Designing an antibody against a DUF2795 protein

The target is a DUF2795 domain-containing protein from Gammaproteobacteria: MAYDPTQVATYLEGAEFPATGGELAGVAAGNDAPEELLTRLRSFEGRHFQDAPAVAEALTQGTD

The starting binder is an antibody Fv: VH: QVQLQQPGAELVQPGTSVRLSCKASGYSFTNYAMHWVKQRPGQGLEWIGEIFVRFEKVNYNEKFKTKATLTVDKSSSTAYMQLSSLTSEDSAVYYCTRFDFDINASAYWGQGTLVTVSA VL: DIQMTQSPASLSASVGETVTITCRASGNINKFLAWYQQKQGKSPQLLVYNANKLADGVPSRFSGSESGTQYSLKINSLQPEDFGSYYCQHNRFRPYTFGSGTKLELK

Computed backbone of the complex, before any changes:
């Protein structure tokens, strides 16, 4: 199930960019993100992101 | 270089509490979760719980939910675990370890604190 | 909770032999699994993360693999420094449970 980009931005609240997928997973976990989203963020591992829109784009690229 | 410094030993009496420390250095303390692990002598490893340092959010293994309390002091980069109502079953080595979501694992461990609950 | 069934509990082998240790997860953990080595009296040390990726500084004679819910650690050409205990741990869903451990003793 794909996540709404607005919900993604909420779960990443407090993130400091640039950030890795792992750093974002930690932020999202602290914001009570669902396990499915945490699994997706953790799968990015050390991939760097410049801002939250870049993260949201990466999450949608893997949908279907 | 990443270091997690723990006191080597604590000798405590049954029915009391003890607070174990884990002093972190060499990295940005608030960017990671700290995990705590128990190992009774000659036995395996048990995950106690985690604290997400930035948000001070704690998740416990249900087995330890009433035994352990995880906290942090961000200003001193120190994680704490308090163990309450100590019994002989709490005699163990307790490790703090930094969980890194970039690798989904713990590459850095404290040396462990041996807690001995005297009879 | 996901349980990790680790086998064997103990293993004796000679220098130069190849050994395999396994962990079976009671549910799908999607490669969120790490292997740790613990030498007597020391802290655990990370060997493998994400099921099959070698941690920095770990000799290439160590390797991890997975098939379904079964995860394996293989040690090629055992060296004297490899004896000790080995643990798997999943980290997909809390609690992050460990396997019961494998004690590897040099024959």
């Amino acid at each position: 199930m794909a996540y709404d980009p607005t919900q993604v931005a909420t779960y990443l609240e407090g993130a400091e960019f640039p950030a890795t997928g792992g750093e974002l997973a930690g932020v999202a976990a602290g914001n009570d993100a669902p396990e499915e989203l945490l699994t997706r963020l953790r799968s990015f591992e050390g991939r760097h992101f410049q801002d939250a829109p870049a993260v949201a784009e990466a999450l949608t690229q893997g949908t279907d | 270089q990443v270091q997690l410094q723990q006191p080597g030993a604590e000798l405590v009496q049954p029915g009391t509490s003890v607070r174990l420390s884990c002093k972190a250095s060499g990295y940005s303390f608030t960017n990671y979760a700290m995990h705590w692990v128990k190992q009774r002598p000659g036995q395996g490893l048990e995950w106690i719980g985690e604290i997400f340092v930035r948000f001070e959010k704690v998740n416990y293994n249900e087995k330890f939910k009433t035994k352990a309390t995880l906290t942090v002091d961000k200003s001193s980069s120190t994680a704490y675990m308090q163990l309450s109502s100590l019994t002989s079953e709490d005699s163990a080595v307790y490790y703090c370890t930094r969980f890194d979501f970039d690798i989904n694992a713990s590459a850095y461990w404290g040396q462990g604190t041996l807690v001995t609950v005297s009879a | 909770d996901i349980q990790m069934t680790q086998s064997p509990a103990s293993l004796s082998a000679s220098v130069g032999e190849t050994v395999t240790i396994t962990c079976r997860a009671s549910g799908n953990i999607n490669k969120f699994l790490a292997w740790y080595q613990q030498k007597q009296g020391k802290s655990p040390q990370l060997l493998v993360y994400n099921a099959n990726k070698l941690a920095d500084g770990v000799p290439s004679r160590f390797s991890g693999s997975e098939s379904g819910t079964q995860y394996s650690l293989k040690i090629n050409s055992l060296q004297p420094e490899d004896f000790g205990s080995y643990y798997c741990q999943h980290n997909r869903f809390r609690p992050y449970t460990f396997g019961s451990g494998t004690k590897l003793e040099l024959k």

The site spans target residues T20 to G46 and is mostly helical. It combines a patch of small or nonpolar residues (G22, G26, V27, A29, G30) with acids (including D32, E35, E36 and E45) and the arginines R40 and R42.

Antibody residues are marked heavy-chain or light-chain and numbered sequentially along each chain. All structures, and all verdicts on binding, are computed rather than measured. Each design is made from the best one so far, called the parent sequence, and compared with it.

Design 1. Problem: What happens with heavy-chain R54Y, F99Y and N104E? Solution: The design ranks lower and is set aside. In the parent, heavy-chain N104 lies against target R42 and hydrogen-bonds to its side chain and backbone, while the other two positions only graze the target. The new complex cannot be modelled reliably, so disruption around R42 is plausible but unproven.

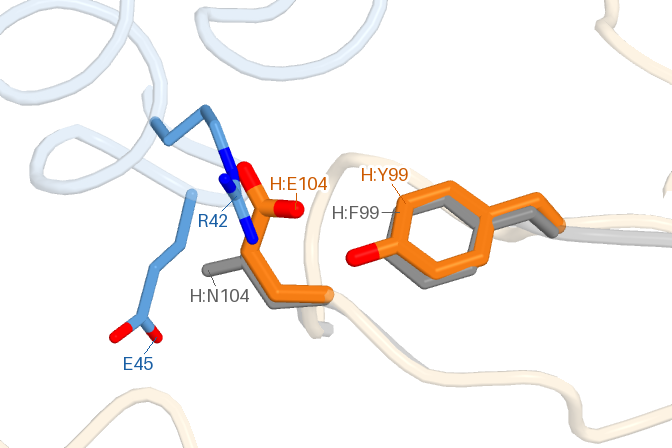
Heavy-chain N104E and F99Y are overlaid on the parent pose near target R42 and E45, with old side chains gray, new ones orange and target residues blue. The close-ups each come from a single predicted structure, whose polar contacts are dashed; the text goes by what most predictions agree on, which may be fewer bonds.

Design 2. Problem: How do heavy-chain F52D and N104A fare with light-chain N30G? Solution: They score far below the parent sequence. Aspartate puts a charge where heavy-chain F52 rests on target A29, and alanine cannot make the side-chain hydrogen bonds of heavy-chain N104. Light-chain N30 has no stable contact to lose. Either heavy-chain change could be responsible, but no dependable pose emerges.

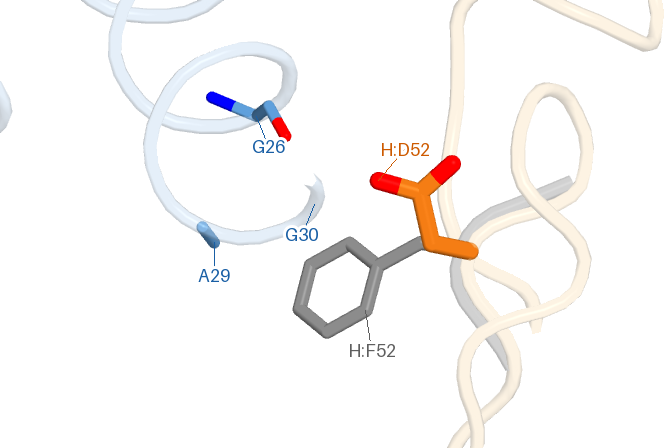
Heavy-chain F52D is overlaid on the parent pose beside target G26, A29 and G30.

Design 3. Problem: What does heavy-chain F101S do alone? Solution: It ranks far lower. The phenylalanine, in CDR-H3, covers target G22, A25, G26 and R42. Glycines leave a helix surface open for a flat ring to lie against, and a small polar serine probably cannot fill that space. The antibody's placement becomes uncertain.

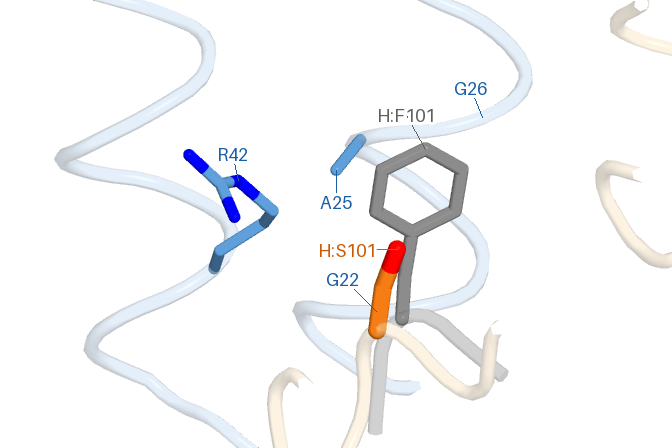
Heavy-chain F101S is shown with target G22, A25, G26 and R42.

Design 4. Problem: What is the effect of light-chain N91S? Solution: The design ranks higher and becomes the parent sequence. Like the asparagine, this CDR-L3 serine hydrogen-bonds to target R42 through its backbone and side chain. Elsewhere, the salt bridge from light-chain K53 to target E45 drops out. The shorter side chain may fit more easily, but the contacts do not explain the gain.

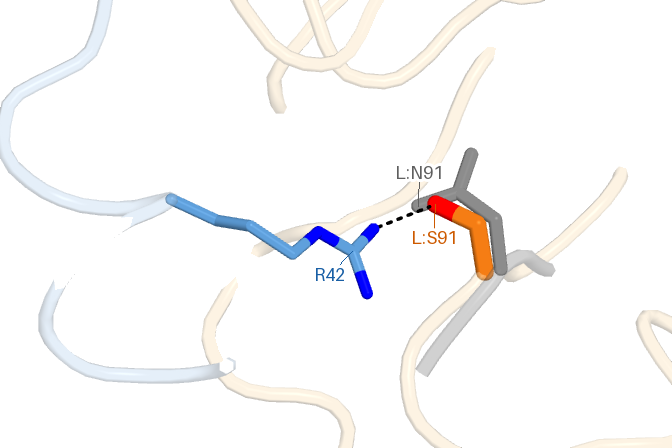
Light-chain N91S is shown beside target R42.

Design 5. Problem: Where does heavy-chain F52L with light-chain N30E and K31I rank? Solution: It scores above the parent sequence, and all three substitutions are carried forward. Heavy-chain L52 keeps the contact with target A29, and light-chain I31 now brushes target S43. Light-chain E30 forms a salt bridge with target R40, where asparagine only skimmed T39 and S43, and light-chain R92 gains one with target E36. The added charge pairing may explain the gain, though no substitution is isolated.

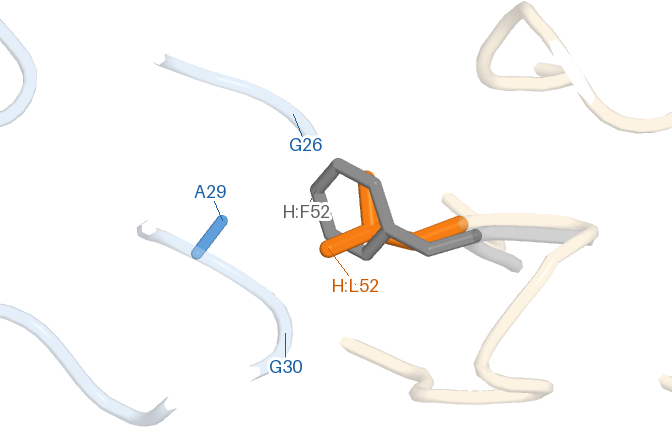
Heavy-chain F52L is shown with target G26, A29 and G30.

Design 6. Problem: What follows from heavy-chain F55D with light-chain R92K and R94M? Solution: The design ranks far lower, with no reliable pose. Aspartate is a poor chemical match for target V27 and G30, where heavy-chain F55 sits. Methionine cannot replace the salt bridge from light-chain R94 to target E35, although lysine retains the charge that pairs with target E36. Lost packing and lost charge may both contribute.

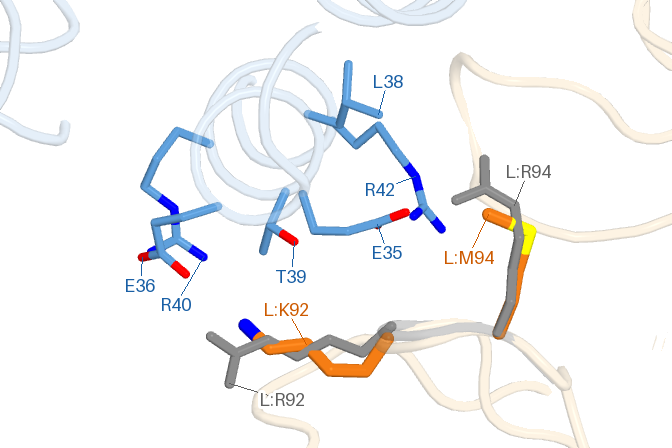
Light-chain R92K and R94M are overlaid on the parent pose near target E35, E36, T39 and R40.

Design 7. Problem: Does heavy-chain V58A change the ranking? Solution: It scores about level, so the parent sequence stays. Neither side chain at this CDR-H2 position holds a contact with the target, which probably explains the tolerance. Light-chain R92 stops resting on target T39 at no evident cost.

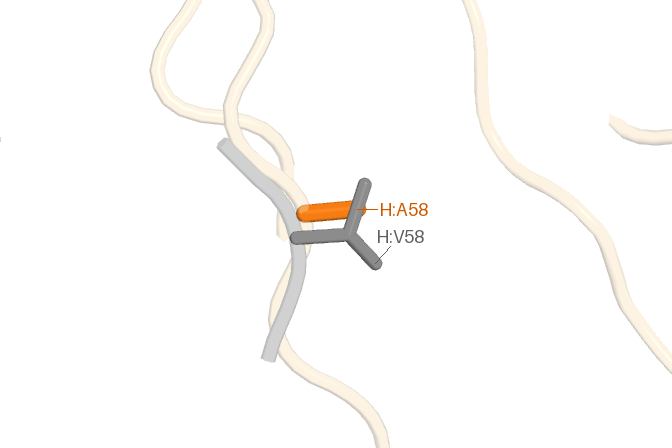
Heavy-chain V58A is shown, with no target residue near enough to draw.

Design 8. Problem: How does light-chain F93V compare? Solution: The ranking hardly moves, and the substitution is not kept. Valine lies against target E35 as phenylalanine does, and light-chain R92 adds a hydrogen bond to target T39. The contact with E35 apparently does not require a ring.

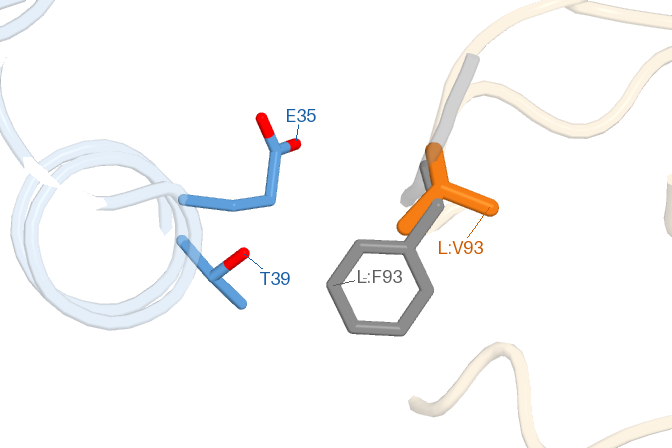
Light-chain F93V is shown with target E35 and T39.

Design 9. Problem: What about heavy-chain F55Y and K57V with light-chain E30Q? Solution: This design scores far below the parent sequence. It removes the charges that pair heavy-chain K57 with target D32 and light-chain E30 with target R40, and adds a hydroxyl to the ring facing target V27 and G30. The salt bridges are reasonable suspects, but there is no trustworthy structure to check.

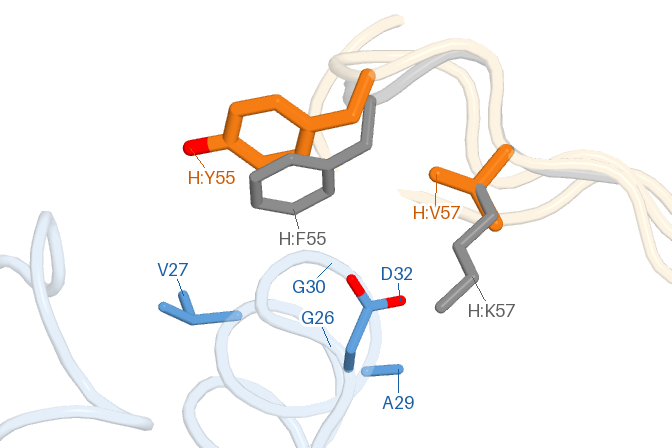
Heavy-chain F55Y and K57V are overlaid on the parent pose near target V27, A29, G30 and D32.

Design 10. Problem: What do heavy-chain E56D and A105S do alongside light-chain F93V? Solution: They rank about even with the parent sequence, which is retained. Neither heavy-chain position engages the target steadily, before or after. Light-chain V93 only grazes target E35, while light-chain I31 and N50 reach target E45 and light-chain R92 hydrogen-bonds to target T39. Extra contacts do not always lift a design.

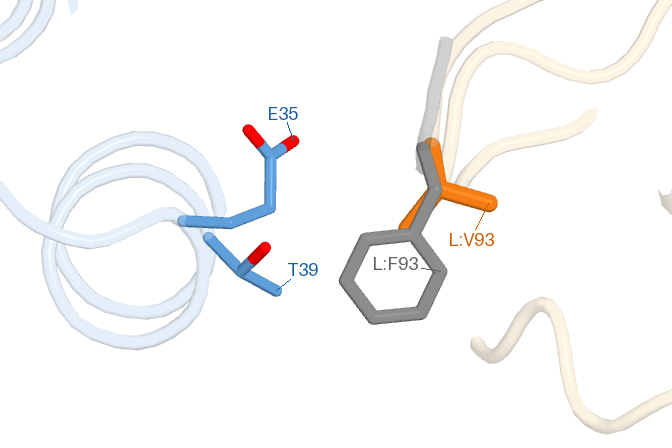
Light-chain F93V appears beside target E35 and T39.

Design 11. Problem: How does heavy-chain A105S fare by itself? Solution: Its rank is essentially unchanged, and it is not adopted. Although the position lies in CDR-H3, neither alanine nor serine makes a lasting target contact, so the added hydroxyl seems to have little to offer.

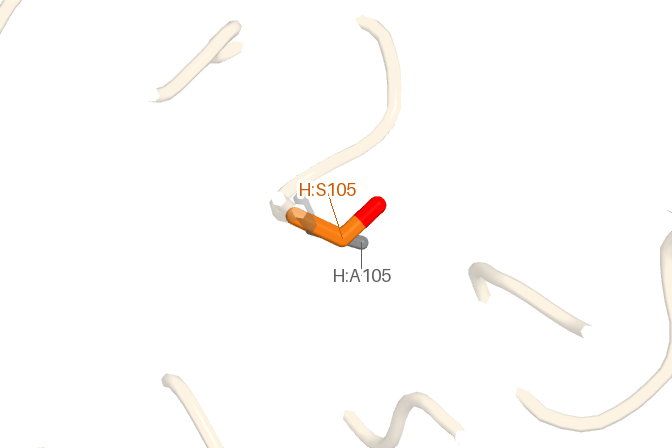
Heavy-chain A105S is shown, with no target residue in drawing range.

Design 12. Problem: What comes of light-chain F32W? Solution: It ranks far lower. The parent's CDR-L1 phenylalanine sits against target T39 and R42. Tryptophan is also aromatic, but its larger, differently shaped ring system may not fit there. That remains an inference, since the new pose is uncertain.

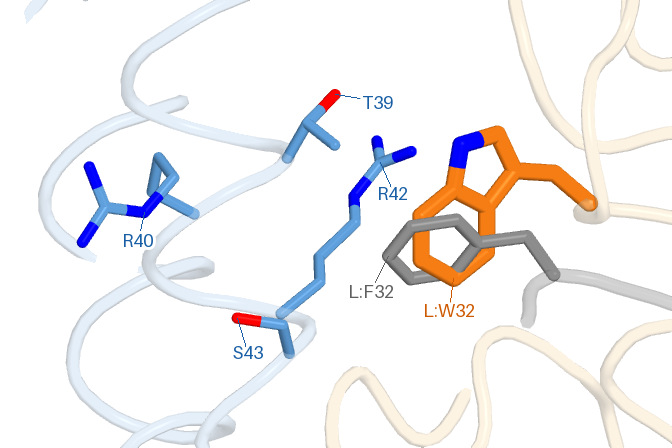
Light-chain F32W is shown with target T39, R40, R42 and S43.

Design 13. Problem: How does heavy-chain K57S combine with light-chain F32Y and R94Y? Solution: The result scores far below the parent sequence and cannot be placed with confidence. It gives up the positive charges that pair with target D32 and E35, and adds a hydroxyl to the ring beside target T39 and R42. Any of these could contribute.

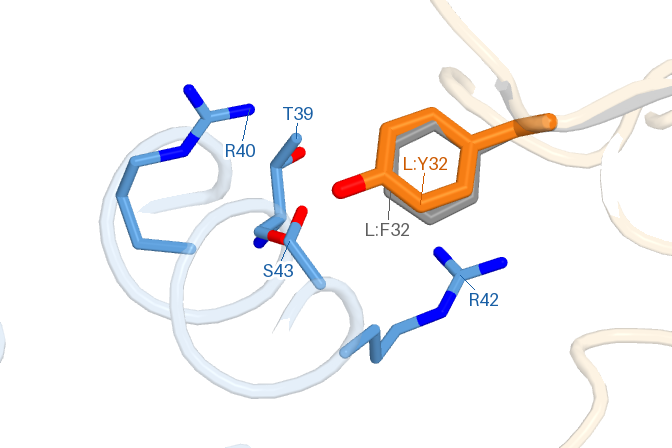
Light-chain F32Y is overlaid on the parent pose near target T39, R40, R42 and S43.

Design 14. Problem: What happens with light-chain E30N, I31K and S91T? Solution: The design ranks far lower. The first two substitutions restore starting residues, and the salt bridge to target R40 disappears, as do the contacts of light-chain R92 with target E36 and T39. Threonine keeps serine's hydrogen bonds to target R42. This fits a role for the charge pairs gained in design 5, though threonine's extra methyl group could also cost something.

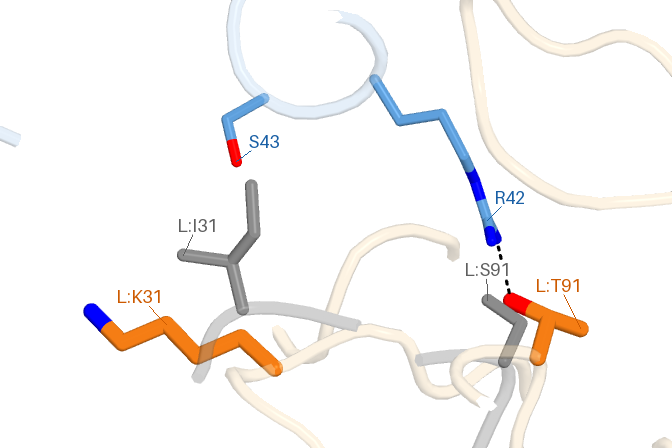
Light-chain S91T and I31K are shown with target R42 and S43.

Design 15. Problem: Where do heavy-chain F101Y and light-chain S91H and F93N land? Solution: Together they score far below the parent sequence. Tyrosine covers much the same patch as phenylalanine, and asparagine still meets target E35. Light-chain H91 keeps its backbone hydrogen bond to target R42 but lacks the one from serine's side chain. That loss, or added bulk around R42, may matter, but the contacts change little for so large a drop.

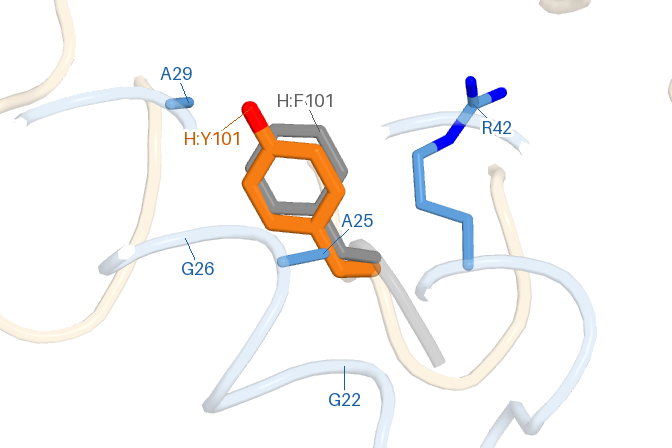
Heavy-chain F101Y is shown with target G22, A25, G26, A29 and R42.

Design 16. Problem: What does heavy-chain F55L do? Solution: It ranks far lower. Phenylalanine lies on target V27 and G30, whereas leucine meets G30, N31 and D32. Heavy-chain K57 also loses its hydrogen bond to the backbone of target A29. Being hydrophobic seems insufficient here, perhaps because it takes the ring's reach to cover V27.

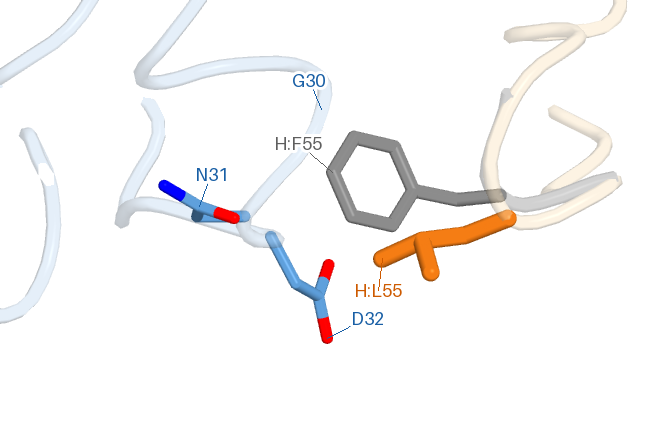
Heavy-chain F55L is shown near target G30, N31 and D32, with the parent overlaid on the new pose.

Design 17. Problem: How does heavy-chain D102H fare? Solution: It scores far below the parent sequence. Aspartate nestles against target T20 and hydrogen-bonds to it and to the backbone of G22. Histidine keeps the T20 bond and touches G22 and E45, but loses the backbone bond, for which a compact carboxylate is probably better suited. Heavy-chain K57 also loses its bond to target A29, and light-chain E30 ends up near the similarly charged target E36.

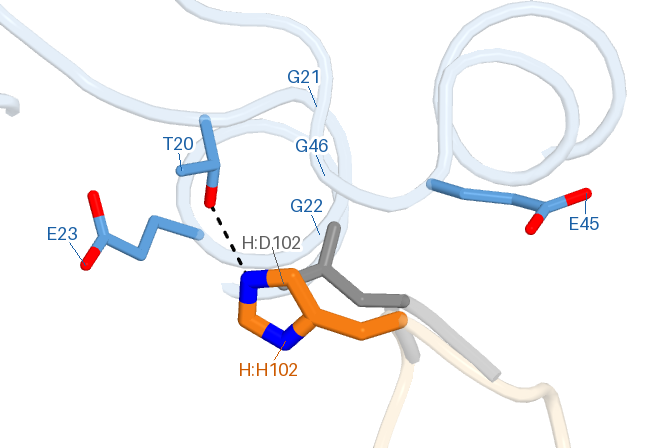
Heavy-chain D102H is shown with target T20, G22, E45 and their neighbours.

The best overall is design 5, which carries heavy-chain F52L and light-chain N30E, K31I and N91S. It ranks far higher than the start, and its interface is predicted with moderate confidence.

Its sequence is: VH: QVQLQQPGAELVQPGTSVRLSCKASGYSFTNYAMHWVKQRPGQGLEWIGEILVRFEKVNYNEKFKTKATLTVDKSSSTAYMQLSSLTSEDSAVYYCTRFDFDINASAYWGQGTLVTVSA VL: DIQMTQSPASLSASVGETVTITCRASGNIEIFLAWYQQKQGKSPQLLVYNANKLADGVPSRFSGSESGTQYSLKINSLQPEDFGSYYCQHSRFRPYTFGSGTKLELK

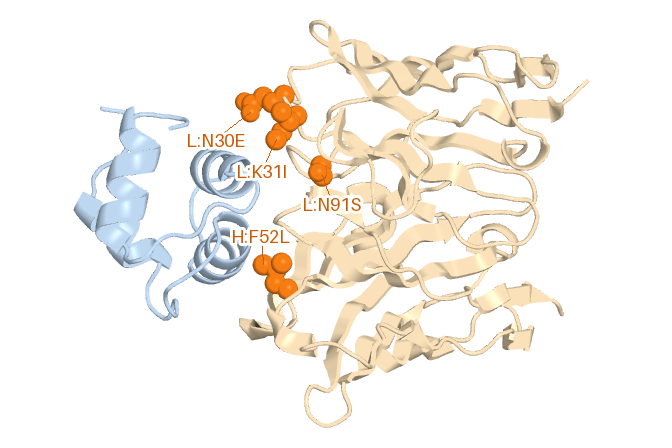
The final complex shows the target in pale blue and the antibody in pale orange, with side chains that differ from the start as orange spheres.

What does this target want? The predictions favor phenylalanine at heavy-chain 101 and 55, over the glycine-rich helix, and at light-chain 32, against target T39 and R42. They also favor aspartate at heavy-chain 102 for target T20 and G22, and a small hydrogen-bonding serine at light-chain 91 for target R42. Single substitutions support each of these choices.

Evidence from combined substitutions is less direct. It favors keeping heavy-chain N104 on target R42 and a nonpolar residue at heavy-chain 52. It also favors complementary charges: heavy-chain K57 for target D32, and light-chain E30, R92 and R94 for target R40, E36 and E35, respectively.

Heavy-chain 56, 58 and 105 and light-chain 93 tolerate some change. To preserve predicted binding, avoid shrinking the heavy-chain rings at 55 and 101, enlarging light-chain F32, putting histidine at heavy-chain 102, or neutralizing the paired charges.